User: The target is hypoxanthine phosphoribosyltransferase from Peptococcus: MLKGHREVLVSRETIAKTVAEIGAAINRDYDKNTDRPLVVISLLKGAMVFTADLIRTLNMPVRLEVLVASSYGDGTVSTRQVNVKYQSFDSLEGCDVLLVDDITDSGNTLKAVGAYIQQYNPATVRYCSFLDKPSRREVDIEIDYIGLDIPDEFVIGYGLDYAGQYRELPDICVIREGDAQ
The starting design is a 73-residue minibinder: DRDDDFDRDRGRAYAFFFFPDEEGDISIFMFDLNLLSDDDDDDDSPADRYRRIARRLSGMSNSERIAYLRSLR

Modelled complex:
């Protein structure tokens, strides 16, 4: 129970504005007059709330897909493991793909899943992350659409969880260890 | 082979290996070949390290591949 120690970092009003700005940027980059959809792959569970808002801002046909990935234990400096537990698609051949995540810190999941998606021979793969924590980066990755850079804080809400909880919060909030004492 | 993905164009040398684990999930192993320590051979290029890893994976079961890849520093 963390109610007394939650501090709003990103209000729901700022979230809505940021989502609209990301959507506008995507709409400038993709042709709305195509019969081929933009394939949006949401990294569940964290990205589901952001993805649901984002796709409703887009002005071209969207094919929504999902992928569930987890990091294996502790990696080393040179070695990382990511497991794909579920994917909703069989083919991405020739598709324009947008891989969507809620927050990127190390970059390991996006890099690994991006490489995996390339095995399906898409035409293009671009990356979108609602939050970016670049101070925690461990791998080289360029993220095409970033909502907000945030400081090195532990965040919850808007799909982001702590121990499976707080995803439903409408704001993004900070939890600071030690303030709970 | 689609198991063998090598990104040379970014000034870093990443290798990716993809295979099902015992539970049927797809395991993705990602290596920074420039940071990977090996048998103290200073002449190894990233491409040579990649080929040596790929060669060792040949003939292994998926469980042996997971154990081997997890053992790399």
């Amino acid at each position: 129970m963390l109610k007394g120690h939650r501090e709003v970092l990103v209000s729901r009003e700022t979230i809505a504005k940021t989502v609209a700005e990301i959507g506008a940027a995507i709409n400038r980059d993709y042709d709305k007059n195509t019969d081929r959809p933009l394939v949006v792959i949401s990294l569940l569970k964290g990205a589901m709330v952001f993805t649901a808002d984002l796709i409703r801002t887009l002005n071209m046909p969207v094919r929504l897909e999902v992928l569930v990935a987890s990091s294996y234990g502790d990696g080393t400096v040179s070695t990382r493991q990511v497991n794909v537990k579920y994917q909703s698609f069989d083919s991405l051949e020739g598709c324009d793909v947008l891989l969507v995540d809620d927050i990127t810190d190390s970059g390991n999941t996006l890099k690994a899943v991006g490489a995996y998606i390339q095995q399906y021979n898409p035409a293009t793969v671009r990356y979108c992350s609602f939050l970016d924590k670049p101070s925690r980066r461990e791998v080289d990755i360029e993220i095409d659409y970033i909502g907000l850079d945030i400081p090195d804080e532990f965040v919850i809400g808007y799909g982001l969880d702590y121990a499976g909880q707080y995803r439903e919060l409408p704001d993004i909030c900070v939890i600071r260890e030690g303030d709970a004492q | 082979d689609r198991d063998d993905d090598f990104d040379r164009d970014r000034g870093r040398a990443y290798a990716f290996f993809f295979f099902p684990d015992e539970e049927g999930d797809i395991s993705i192993f990602m290596f920074d070949l420039n940071l990977l320590s090996d048998d103290d051979d200073d002449d190894d290029s990233p491409a040579d390290r990649y080929r040596r890893i790929a060669r060792r994976l040949s003939g292994m079961s998926n469980s042996e591949r997971i154990a081997y890849l997890r053992s790399l520093r």
Where do they meet?

Advisor: The binder's third strand pairs with the target's R80 to V84 strand, while its side chains cover the neighboring helix, N108 to Q119, and reach the loop around D140. All structures and binding effects here are computed predictions, not measurements.

User: What does R12->E + F29->L + F31->W + R73->F do to the binder?

Advisor: Predicted affinity falls sharply, and no reliable complex emerges. R12 originally forms a salt bridge with target D140, which glutamate could repel. F29 and F31 lie against target Q81 and T79, and R73's backbone bonds to S78. No single change can be blamed.

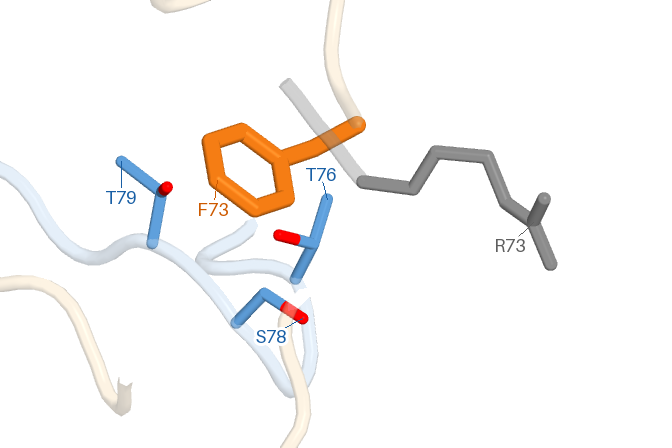
R73->F near target T76, S78 and T79, with the old side chain gray, the new one orange and target residues blue. Each close-up shows one of several predicted models, with close polar atoms joined by dashes; some don't hold up in repeat predictions, and the text doesn't count them.

User: And R12->Y + Y14->D + I28->V + R70->Y?

Advisor: This variant is predicted to bind more weakly. Position 12 loses its salt bridge and 70 loses target Y72. D14 pairs with target K111 but gives up V139 and D140. The shorter V28 keeps its backbone hydrogen bond, yet its side chain no longer reaches target V82 and V84, suggesting a less filled hydrophobic patch.

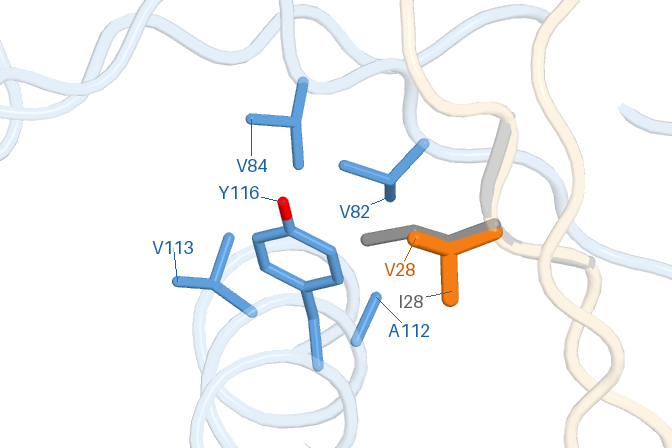
I28->V beside target V82, V84, A112 and Y116.

User: How about I26->Y + I28->Q + F29->V + R73->L?

Advisor: These changes are expected to reduce affinity greatly, leaving the binder's placement uncertain. In the starting design, I26 and I28 both touch target Y116. Putting a polar glutamine into that greasy patch may be costly, as may a bulky ring beside it.

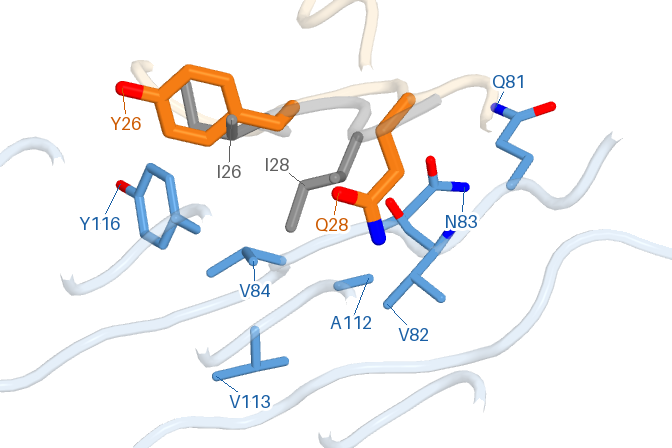
I28->Q and I26->Y overlaid on the earlier pose, near target V82, V84 and Y116.

User: What about R12->A + F29->A + L36->Y + R73->K?

Advisor: Predicted affinity stays about level, so the starting design remains the running best. A12 loses the salt bridge, A29 leaves target Q81, and Y36 still touches S78. New hydrogen bonds from binder D21 and S27 may offset the losses. Neither R12 nor F29 appears essential.

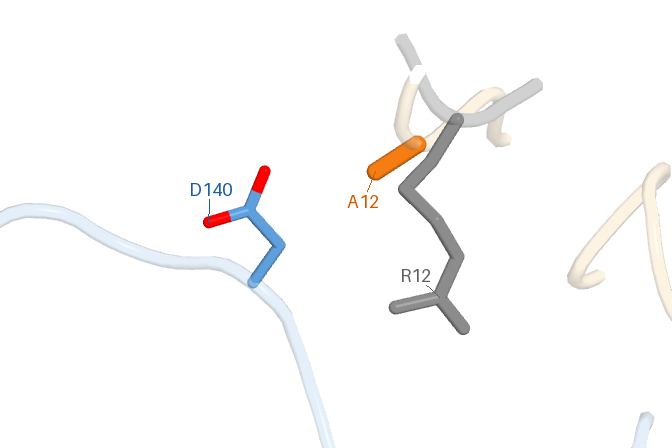
R12->A next to target D140.

User: Next is R2->N + R12->K + F18->I + I26->W.

Advisor: Much weaker binding is predicted, with no dependable pose. R2 only grazes the target, and lysine preserves the charge at 12. Suspicion therefore falls on removing F18's ring from target A115, Y116 and Q119, or crowding position 26 with tryptophan.

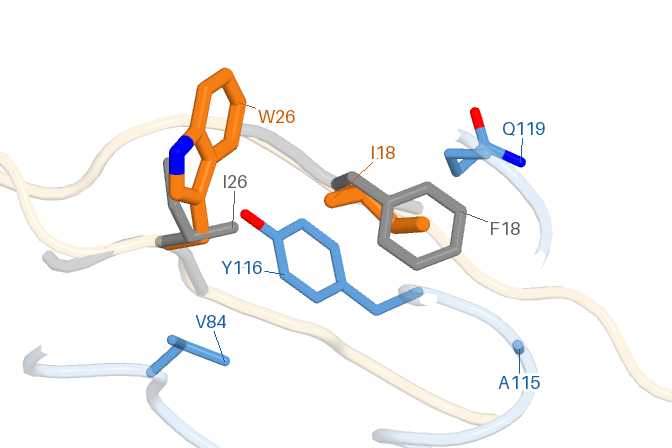
F18->I and I26->W overlaid on the earlier pose, near target V84, A115, Y116 and Q119.

User: What happens with D3->H + Y14->I + I28->L + D32->E?

Advisor: Predicted affinity drops steeply, and the complex is unresolved. Isoleucine may not span target K111, V139 and D140 as Y14 does. Leucine at 28 stays hydrophobic but branches differently, which could spoil the fit. D3 has no steady contact, and D32 bonds to target S78 through its backbone.

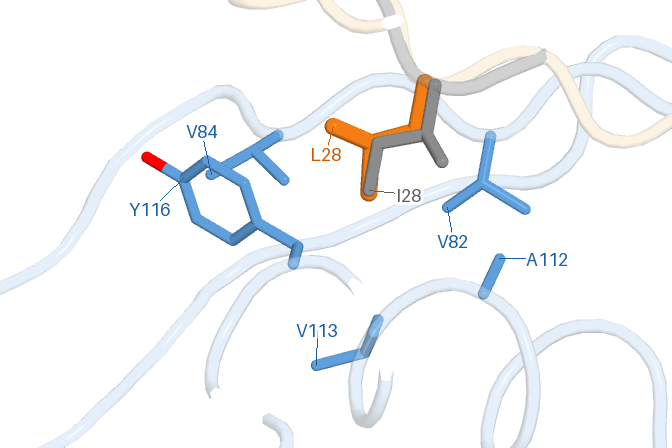
I28->L among target V82, V84, A112 and Y116.

User: And D7->E + I28->A + D32->G + L72->R?

Advisor: The variant is predicted to bind far more weakly, without a trustworthy pose. Alanine would leave much of I28's space empty, and glycine could loosen the strand where D32 bonds to target S78. L72's link to T79 uses its backbone, so that substitution is harder to interpret.

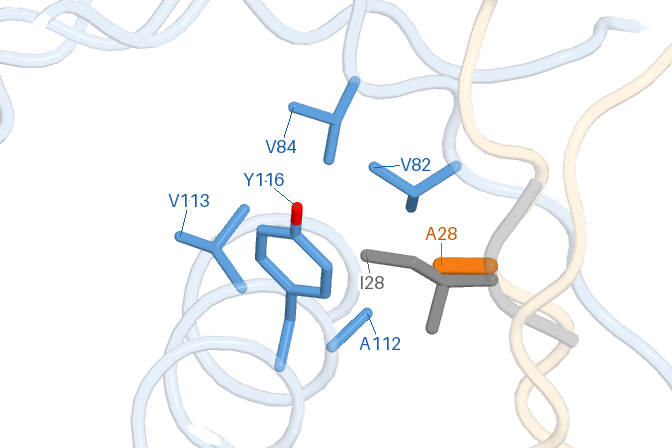
I28->A facing target V82, V84, A112 and Y116.

User: How does F18->Y + S27->M + F29->L + F31->L fare?

Advisor: It is expected to leave affinity essentially unchanged, and is not kept. Y18 retains a ring against target Y116 and Q119 and hydrogen-bonds to A115's backbone. M27 trades a hydrogen bond for packing on Q81 and N83. L29 still touches Q81, while L31 shifts from T79 to S78. Positions 27, 29 and 31 seem adaptable.

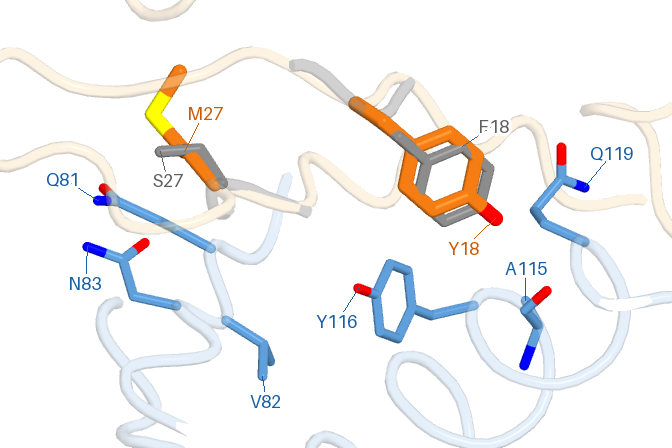
F18->Y and S27->M near target Q81, N83, A115, Y116 and Q119.

User: What of D7->F + Y14->F + F18->L + R70->K?

Advisor: A large fall in affinity is predicted, and no convincing complex forms. F14 lacks the hydroxyl that lets tyrosine bond to target D140's backbone, and L18 lacks a flat ring to lay against the helix. Either could matter, as could altering R70, which bonds to target Y72 and Q81.

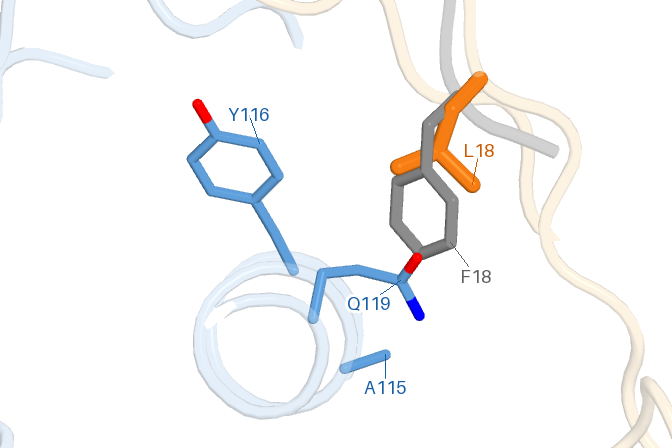
F18->L overlaid on the earlier pose, beside target A115, Y116 and Q119.

User: Then R10->K + D25->S + S27->K + I28->Y?

Advisor: Predicted binding weakens severely, with no reliable placement. S25 cannot keep the salt bridge to target K85, K27 brings positive charge near that lysine, and tyrosine may be too large for I28's space between the target's strand and helix.

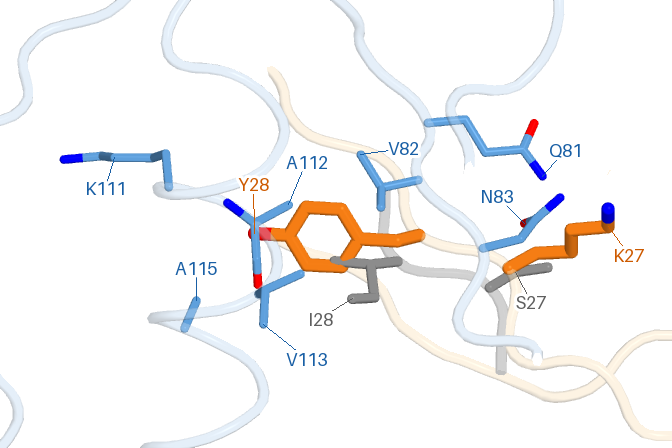
I28->Y and S27->K overlaid on the earlier pose, near target V82, N83 and A112.

User: What about D3->N + D5->R + S37->R + D44->L?

Advisor: These changes are expected to enhance affinity greatly, and the variant becomes the running best. Where D5 had no steady contact, R5 on the first strand lies along target A115, Q118 and Q119. N3 brushes Q119, while R37 and L44 stay off the interface. Arginine's long reach is the likeliest explanation, though removing three negative charges may also contribute.

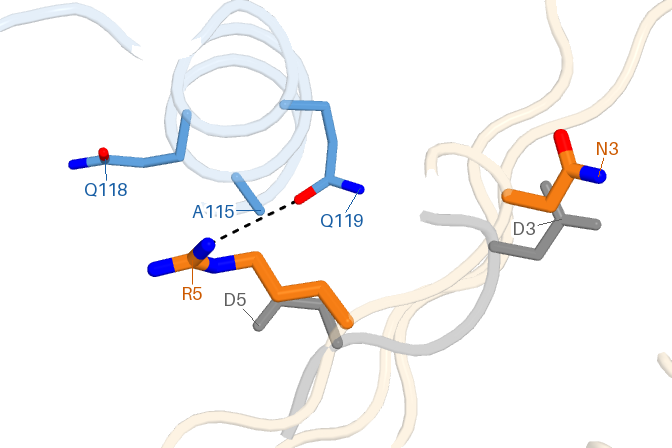
D5->R and D3->N beside target A115, Q118 and Q119.

User: On that background, what does D4->A + D9->S + I26->L + S27->N do?

Advisor: Predicted affinity rises, and all four changes carry forward. L26 adds side-chain contact with target V84, and N27 hydrogen-bonds to Q81 as well as N83. A4 preserves the backbone bond to Q119. S9 exchanges a salt bridge with K111 for a hydrogen bond to D140, while binder R12 loses its salt bridge. A closer fit along the paired strands may outweigh those losses.

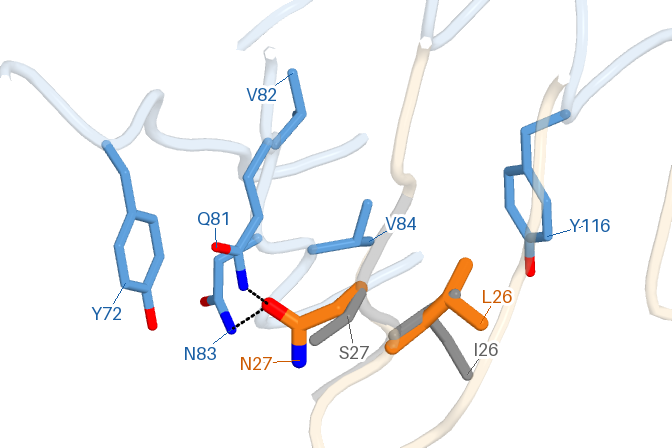
I26->L and S27->N along target Q81, N83, V84 and Y116.

User: And F19->Y + M30->V + D48->E + L57->M?

Advisor: Predicted affinity holds about steady, so the running best stands. Only position 30 contacts the target. Valine keeps the backbone bond to R80 and touches A112, replacing methionine's packing on R80, N108 and K111. A smaller hydrophobic residue seems acceptable here.

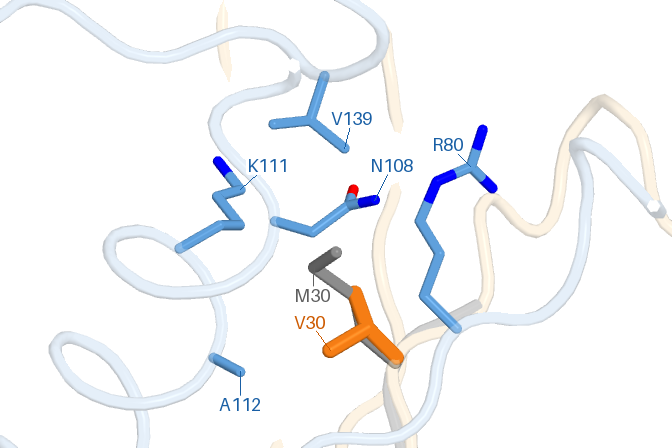
M30->V near target R80, N108, K111 and A112.

User: How about D1->Y + Y14->G + D25->V + M30->S?

Advisor: This variant is predicted to bind much more weakly. G14 loses all of tyrosine's contacts, S30 retains only the backbone bond, and V25 touches target N83 and K85 without a salt bridge. Binder R2 and R5 also let go of Q119. Stripping the side chains around target K111 plausibly explains part of the loss.

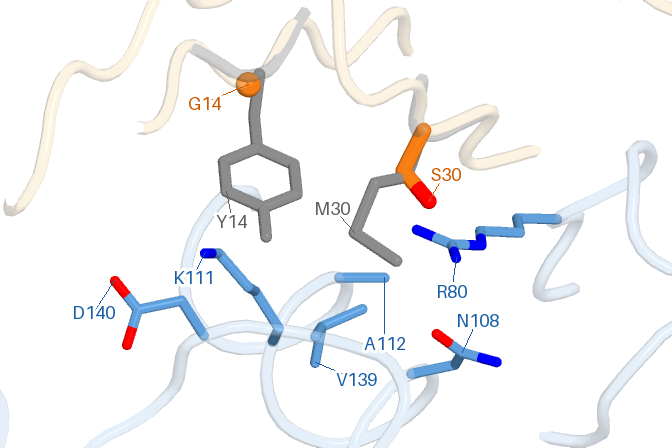
M30->S and Y14->G near target R80, N108, K111, V139 and D140.

User: What does R2->A + R12->A + I28->R + R73->K give?

Advisor: Predicted affinity falls a long way, and the pose becomes uncertain. R12->A and R73->K were tolerated in an earlier variant, and R2 bonds to target Q119 through its backbone. That points toward I28->R, which would bury a charge among hydrophobic target residues.

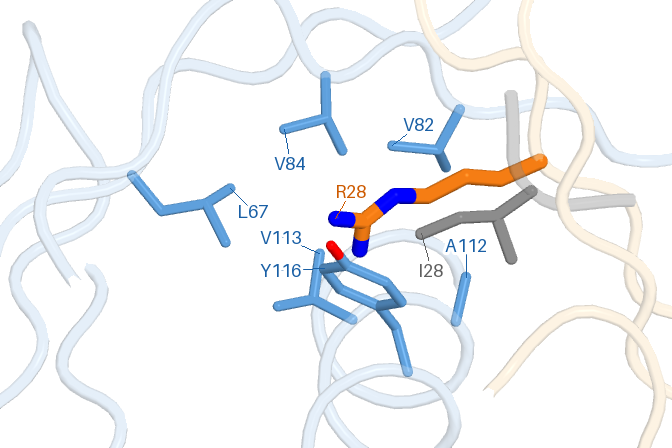
I28->R overlaid on the earlier pose, near target V82, V84, V113 and Y116.

User: Which design is best overall, and what does this target want?

Advisor: The best combines D3->N + D4->A + D5->R + D9->S + I26->L + S27->N + S37->R + D44->L. It has a confidently modelled interface and is predicted to bind far more tightly than the start.

Its sequence is: DRNARFDRSRGRAYAFFFFPDEEGDLNIFMFDLNLLRDDDDDDLSPADRYRRIARRLSGMSNSERIAYLRSLR

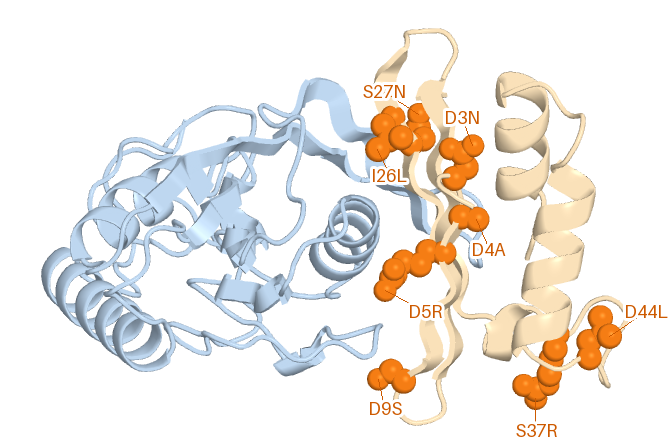
The final complex, with the target pale blue, the binder pale orange and side chains differing from the start as orange spheres.

The predictions favor a binder strand paired through positions 26, 28 and 30 with target V84, V82 and R80. Isoleucine suits 28, where it fills the patch formed by V82, V84, A112, V113 and Y116. Every variant replacing it fares worse, as does every variant replacing Y14, whose ring and hydroxyl engage the K111 and D140 region.

Along the target helix, they favor aromatic residues at 16 and 18 and arginine at 5. Along the strand, they favor aspartate at 25 opposite K85, leucine at 26, asparagine at 27 and a hydrophobic residue at 30. Positions 12, 29 and 31 allow more freedom.

They argue against polar, charged or resized residues at 28, large rings at 26, and losing the ring at 14 or 18. Because changes always come in groups, each preference remains an inference.